Shaping a minibinder against a TonB family protein

The target is a TonB family protein from a Bacteroidales bacterium.

Target sequence: MFKKGLVVIIVGLLFNCGKDTWAQKLDTNYKSMNYPTKQISASYKGGMGAMILFIDENLQLPKKRGLKATILINININEEGSITNINILSGINKEVDKAIIEVIQKMPKWNPATVNGVAIPSEQVIGYNISY

Starting binder sequence: SRVRNRLINRVVEIQDIFNRFENVLFNESPDLSDEDKDLIYQEWSDEYHRMLRRFVDAFRRDEDGDEVEREFRRLYRAFREAIDLLQ

The two are predicted to dock like this:
């Protein structure tokens, strides 16, 4: 019972963010939340931190004094976890944008998104801080 | 624009706190079963990805950022509170 209380509290924090009323679900039927309509988003294998490290370790830019910027990238990931499209939503310049695209193209396959265990194509957004 | 630059920065901020949340949930929450961790992760991952889509929509439509900023602050605060409770 107390373990389930913690789950209720943690998920209940999402109520103010527009999520469905989880407290009603947990009060009446905790296990109904495991019913078959489940969506799992695509993820980089090893987690978000591993993705950022991959970019850090593979991005090669000529050093330029004092430039700090954030690049915003949208990627499409297919049912096999392969990246099929890379769209720079907010870039910096041709040279930097090309460099980050090349790094993203080298990424290993992601875990694909699923609906009820079935892999589906999906989108992901990556924000990345560049200092060069 | 200042609104667009703020939205871009918010993407990185929500990414960073989601990464911290993920680490705390799976590595620093011994009182939870693996089943409960997966349930919590799925619900918070859903909200995280909803917020990312909201940022992209606002970015593409060049929206006034006030409502998106409020949505961000609510979710970011919720992540902070969840991390505190899980530790």

All structures and outcomes described here are computed predictions, not measurements.

Q: What happens on swapping leucine 39 to isoleucine in the binder's second helix?

A: The modelled interface is essentially unchanged, so the starting design remains the incumbent, the best design so far. Both side chains only graze target Val7, and binder Asn9 loses its hydrogen bond to target Thr70 without evident cost.

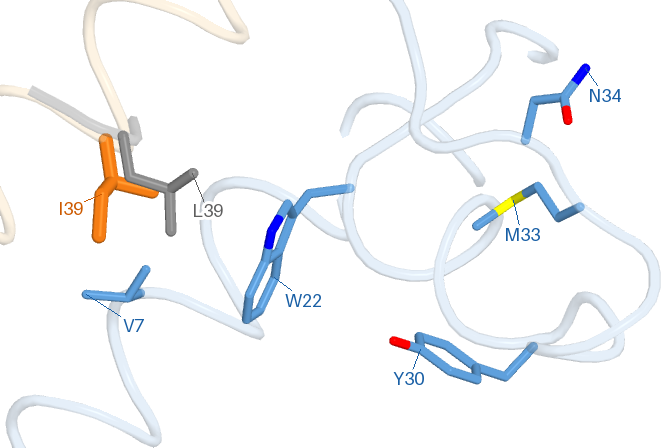
Leucine 39 to isoleucine, with the old side chain gray, the new one orange, and target residues including Val7, Trp22 and Tyr30 blue. Dashes in these pictures mark polar contacts in a single prediction; some don't hold up in repeat predictions, and the text doesn't count them.

Q: And leucine 39 to alanine?

A: Again the modelled interface holds steady, and the incumbent stays. Alanine makes no lasting target contact, suggesting that leucine contributes little here.

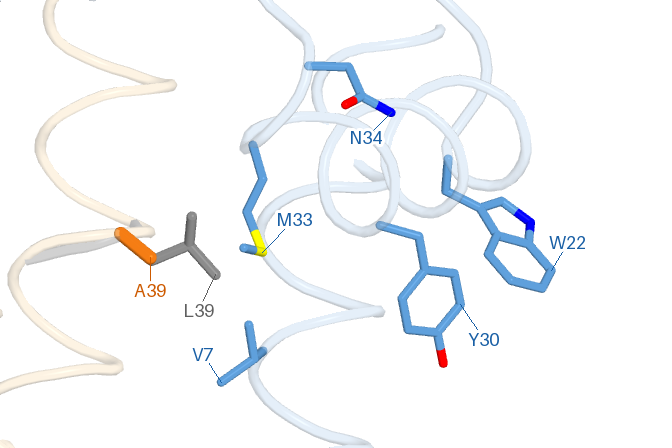
Leucine 39 to alanine, with target Val7, Trp22 and Tyr30.

Q: What about phenylalanine 59 to leucine, farther along that helix?

A: The modelled interface is comparable, and the swap is dropped. The ring rests against target Leu72, Leu89 and Ser90, while leucine merely brushes Leu72. The contacts do not explain why this loss is tolerated.

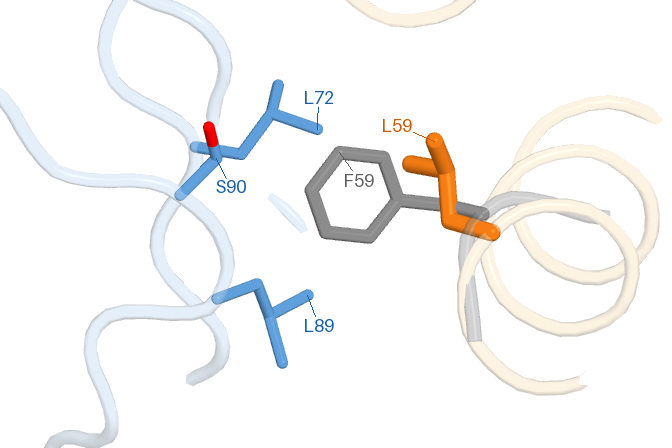
Phenylalanine 59 to leucine, with target Leu72, Leu89 and Ser90.

Q: How does leucine 85 to phenylalanine fare in the binder's third helix?

A: The modelled interface deteriorates, so the incumbent stands. Leucine meets target Ile10, and the ring also reaches Leu6, Ile9 and Leu13 on the same hydrophobic helix. However, binder Glu43 and Glu47 lose their salt bridges to target Lys19, which may outweigh the added packing.

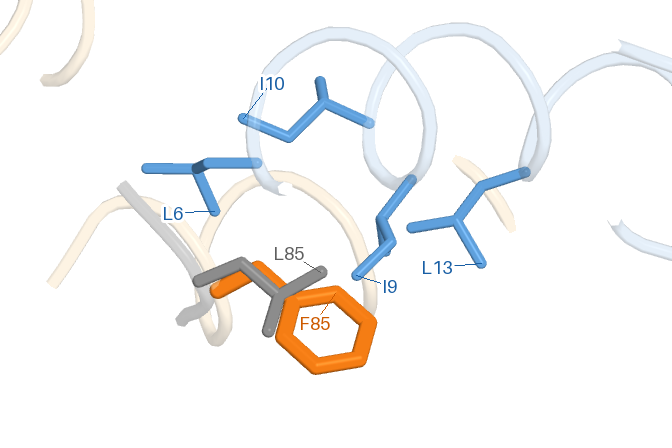
Leucine 85 to phenylalanine, with target Leu6, Ile9, Ile10 and Leu13.

Q: What if a variant combines asparagine 19 to proline, arginine 50 to serine and leucine 85 to methionine, one in each binder helix?

A: The modelled interface deteriorates sharply, and none is kept. Proline still touches target Met48 but loses asparagine's hydrogen bond to the target's Gly49 backbone. Serine removes a positive charge near target Lys19, and methionine reaches target Ile9 as well as Ile10. Proline tends to disrupt helices and is a plausible culprit, but its effect is not isolated.

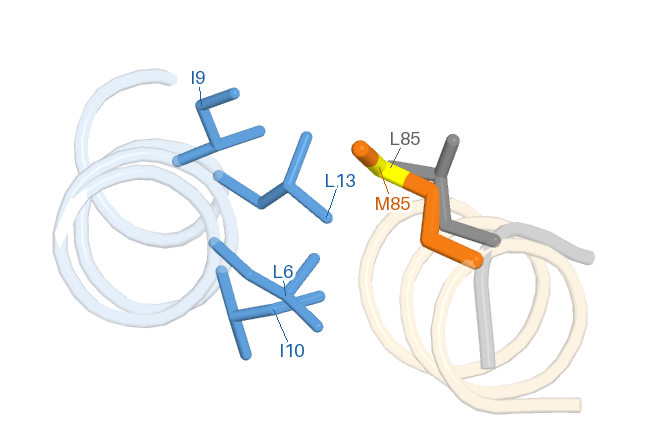
Leucine 85 to methionine, with target Leu6, Ile9, Ile10 and Leu13.

Q: What does aspartate 36 to glutamate do in the binder's second helix?

A: It leaves the modelled interface about level and is set aside. The longer side chain stays against target Val7 but loses the salt bridge to target Lys4, which therefore seems dispensable.

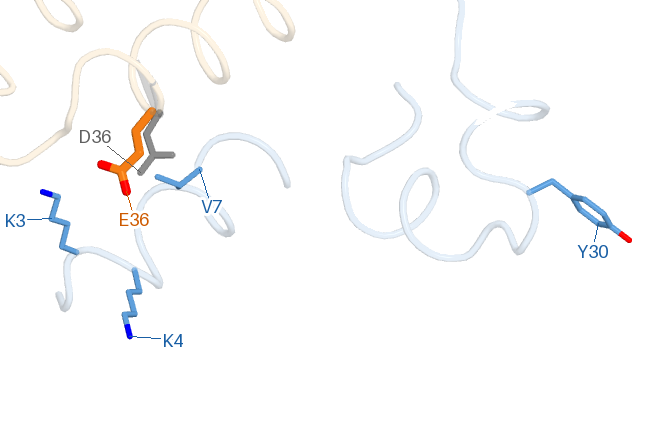
Aspartate 36 to glutamate, with target Lys4 and Val7.

Q: What follows from leucine 52 to glycine in the same helix?

A: The modelled interface improves, and this variant becomes the incumbent. Leucine skims target Gln124 and Val125, and glycine only Val125. Binder Val11 now packs against target Val125, and binder His49 against target Gln124, so removing bulk may let the helices settle onto this strand. The gain comes despite lost hydrogen bonds to target Thr70 and Gln39 and lost packing against target Asn129.

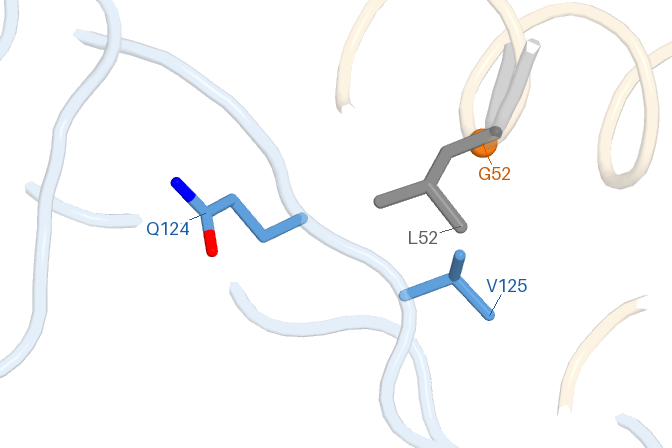
Leucine 52 to glycine, with target Gln124 and Val125.

Q: How does asparagine 19 to glutamine fare in the binder's first helix?

A: Little changes in the modelled interface, and asparagine stays. Glutamine keeps contact with target Met48 and trades the hydrogen bond to target Gly49 for packing, so that bond appears replaceable. Binder Asp46 also loses its salt bridge to target Lys19.

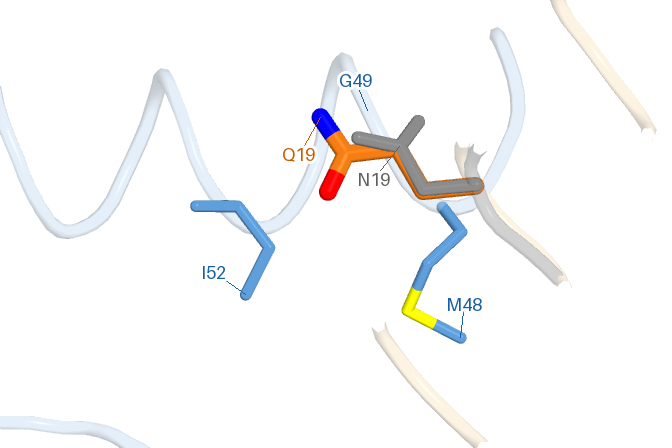
Asparagine 19 to glutamine, with target Met48, Gly49 and Ile52.

Q: What about valine 12 to alanine, also in the first helix?

A: The modelled interface deteriorates, and valine is retained. Valine sits against target Gly127, whereas alanine only brushes target Thr70 and Asn129. Glycine leaves the strand's backbone exposed, and alanine is probably too short to cover it.

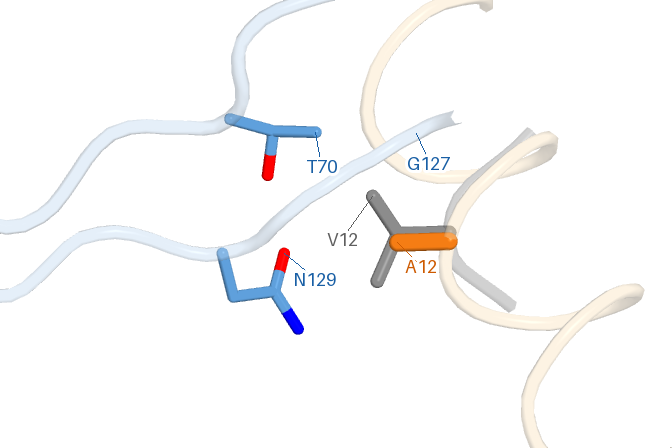
Valine 12 to alanine, with target Thr70, Gly127 and Asn129.

Q: What happens with tryptophan 44 to leucine in the binder's second helix?

A: The modelled interface holds level, leaving the incumbent in place. Tryptophan lies against target Ile10, Leu13 and Leu14 and hydrogen-bonds to the Ile10 backbone. Leucine keeps only Leu14, though new packing between binder Leu39 and target Val7 may compensate.

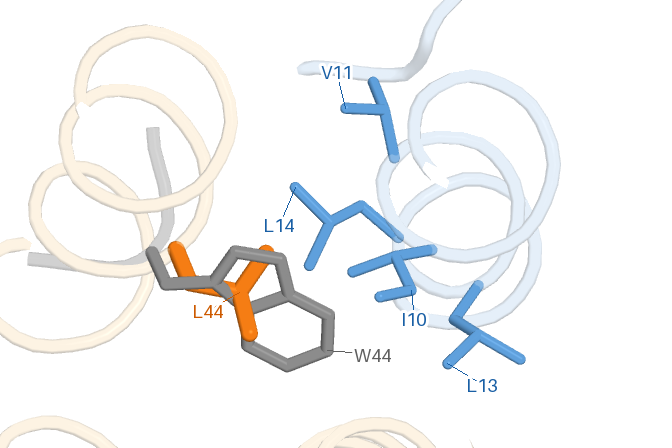
Tryptophan 44 to leucine, with target Ile10, Val11, Leu13 and Leu14.

Q: What comes of combining leucine 32 to valine in a binder loop, glutamate 43 to glutamine in the second helix and leucine 75 to glutamate in the third?

A: The modelled interface deteriorates, and the variant is discarded. Position 32 gives up target Leu6, and position 75 gives up target Cys17. Neutral Gln43 loses the salt bridge to target Lys19 and packing against target Val11 and Trp22. Any of these losses could matter.

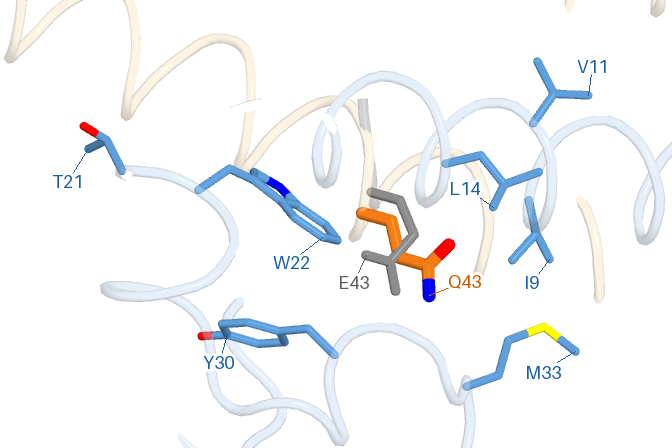
Glutamate 43 to glutamine, with target Val11, Trp22 and Met33.

Q: What about the binder swaps valine 12 to methionine, leucine 39 to phenylalanine and tryptophan 44 to leucine together?

A: The modelled interface improves, and all three enter the incumbent. Met12 keeps target Gly127 and extends to Thr70 and Tyr128. Phe39 exchanges leucine's contact in the previous incumbent, target Trp22, for target Val7, Val11 and Tyr30. Leu44 meets target Ile10 and Leu14 without tryptophan's hydrogen bond. Since that swap is neutral alone, the larger hydrophobic side chains at 12 and 39 are likely contributors, though neither can be credited separately.

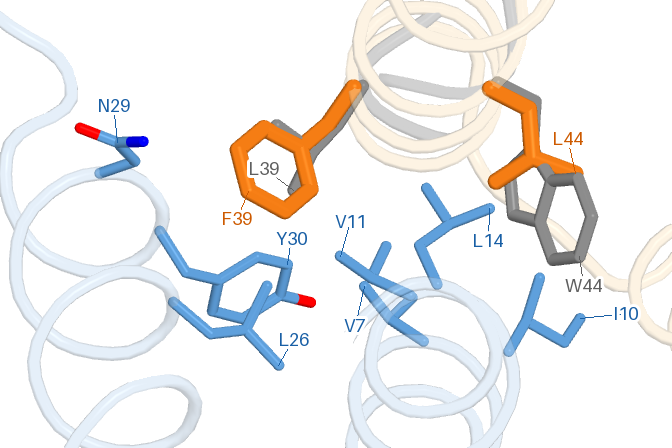
Tryptophan 44 to leucine and leucine 39 to phenylalanine, with target Val7, Ile10, Val11, Leu14 and Tyr30.

Q: What does glutamine 15 to asparagine do in the binder's first helix?

A: The modelled interface deteriorates severely, so glutamine stays. It lies against target Met48 and Gly127 and hydrogen-bonds to the Gly127 backbone. With asparagine, the binder cannot be placed reliably on the target. An amide on a chain one carbon shorter may fail to reach the strand.

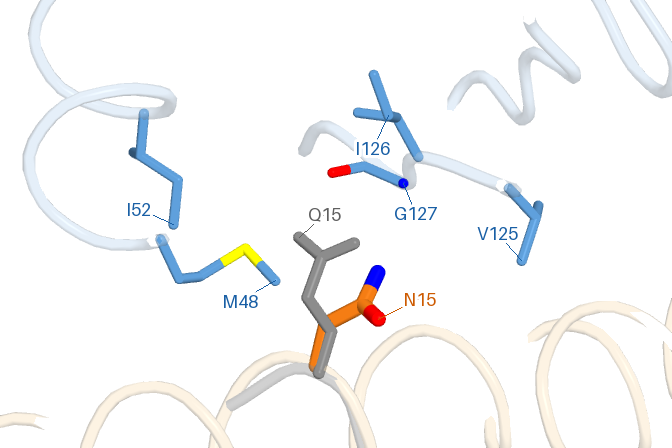
Glutamine 15 to asparagine, overlaid on the earlier design's pose, with target Met48, Ile126 and Gly127.

Q: How does aspartate 46 to leucine fare in the binder's second helix?

A: This swap improves the modelled interface and is carried forward. By now aspartate has lost its early salt bridge to target Lys19 and only grazes target Gln39 and Ser41. Leucine packs against Gln39, plausibly suiting this loop better than an unpaired charge does. Elsewhere, binder Glu43 loses a salt bridge to target Lys25.

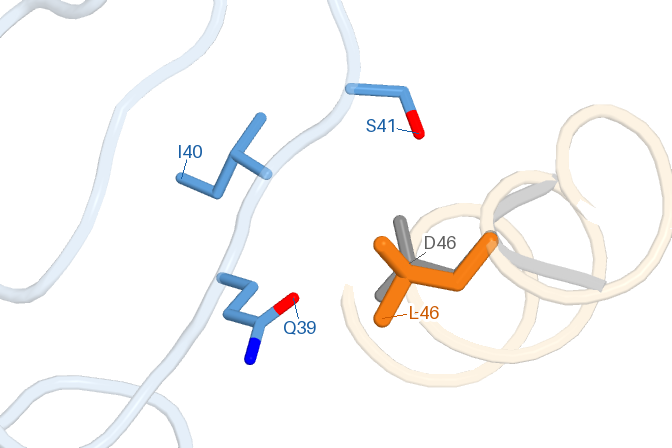
Aspartate 46 to leucine, with target Gln39, Ile40 and Ser41.

Q: What about aspartate 31 to tyrosine in the binder's loop?

A: The modelled interface is much the same, and the incumbent remains. Both residues hydrogen-bond to target Lys3 through the backbone, which needs no particular side chain. The ring adds contact with target Leu6 without clear benefit.

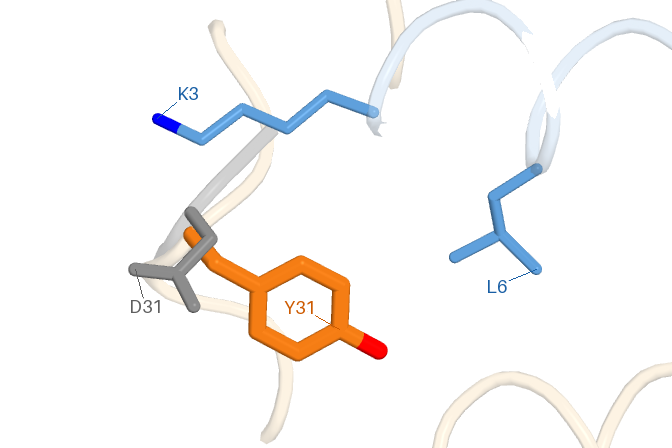
Aspartate 31 to tyrosine, with target Lys3 and Leu6.

Q: What happens with arginine 60 to histidine in the binder's second helix?

A: The modelled interface neither improves nor deteriorates appreciably, so arginine stays. Histidine gives up arginine's hydrogen bond to target Asn87 and its packing against target Leu89. The binder also shifts: its Leu44 leaves target Ile10 and Leu14, while its Phe21 and Glu43 take up Leu14. Such gains may offset the losses.

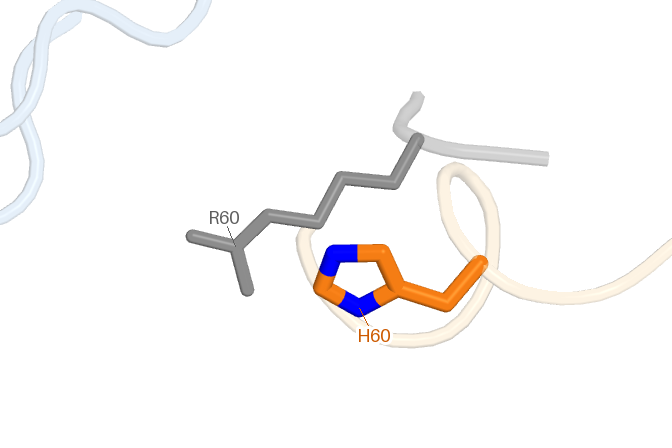
Arginine 60 to histidine, with the old binder overlaid on the new pose and no target residue near enough to draw.

The best design overall carries valine 12 to methionine, leucine 39 to phenylalanine, tryptophan 44 to leucine, aspartate 46 to leucine and leucine 52 to glycine. Its modelled interface is greatly improved over the start and is predicted with confidence.

Final binder sequence: SRVRNRLINRVMEIQDIFNRFENVLFNESPDLSDEDKDFIYQELSLEYHRMGRRFVDAFRRDEDGDEVEREFRRLYRAFREAIDLLQ

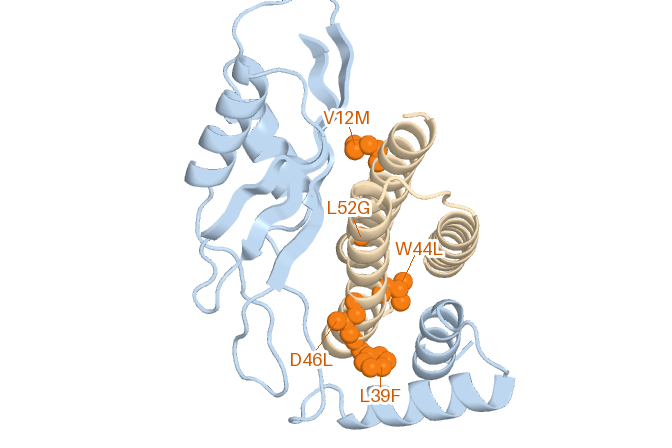
The whole final complex, with the target pale blue, the binder pale orange and side chains that differ from the start as orange spheres.

Around target Met48 and Gly127, the predictions favor a binder with glutamine at 15, long enough to hydrogen-bond to the strand's backbone, and a hydrophobic side chain larger than alanine at 12. They prefer glycine to leucine at binder position 52, opposite target Val125, and leucine to aspartate at 46, beside target Gln39. Along the target helix bearing Val7, Ile10, Val11 and Leu14, they favor a hydrophobic face, supplied by binder Phe39, Ile40, Leu44, Leu85 and Leu86.

Binder positions 31, 36, 59 and 60 tolerate the swaps tried. The predictions argue against shortening 12 or 15, placing phenylalanine at 85, or stripping contacts from 32, 43 and 75 together. Proline at 19 is also suspect, although it appears only in combination.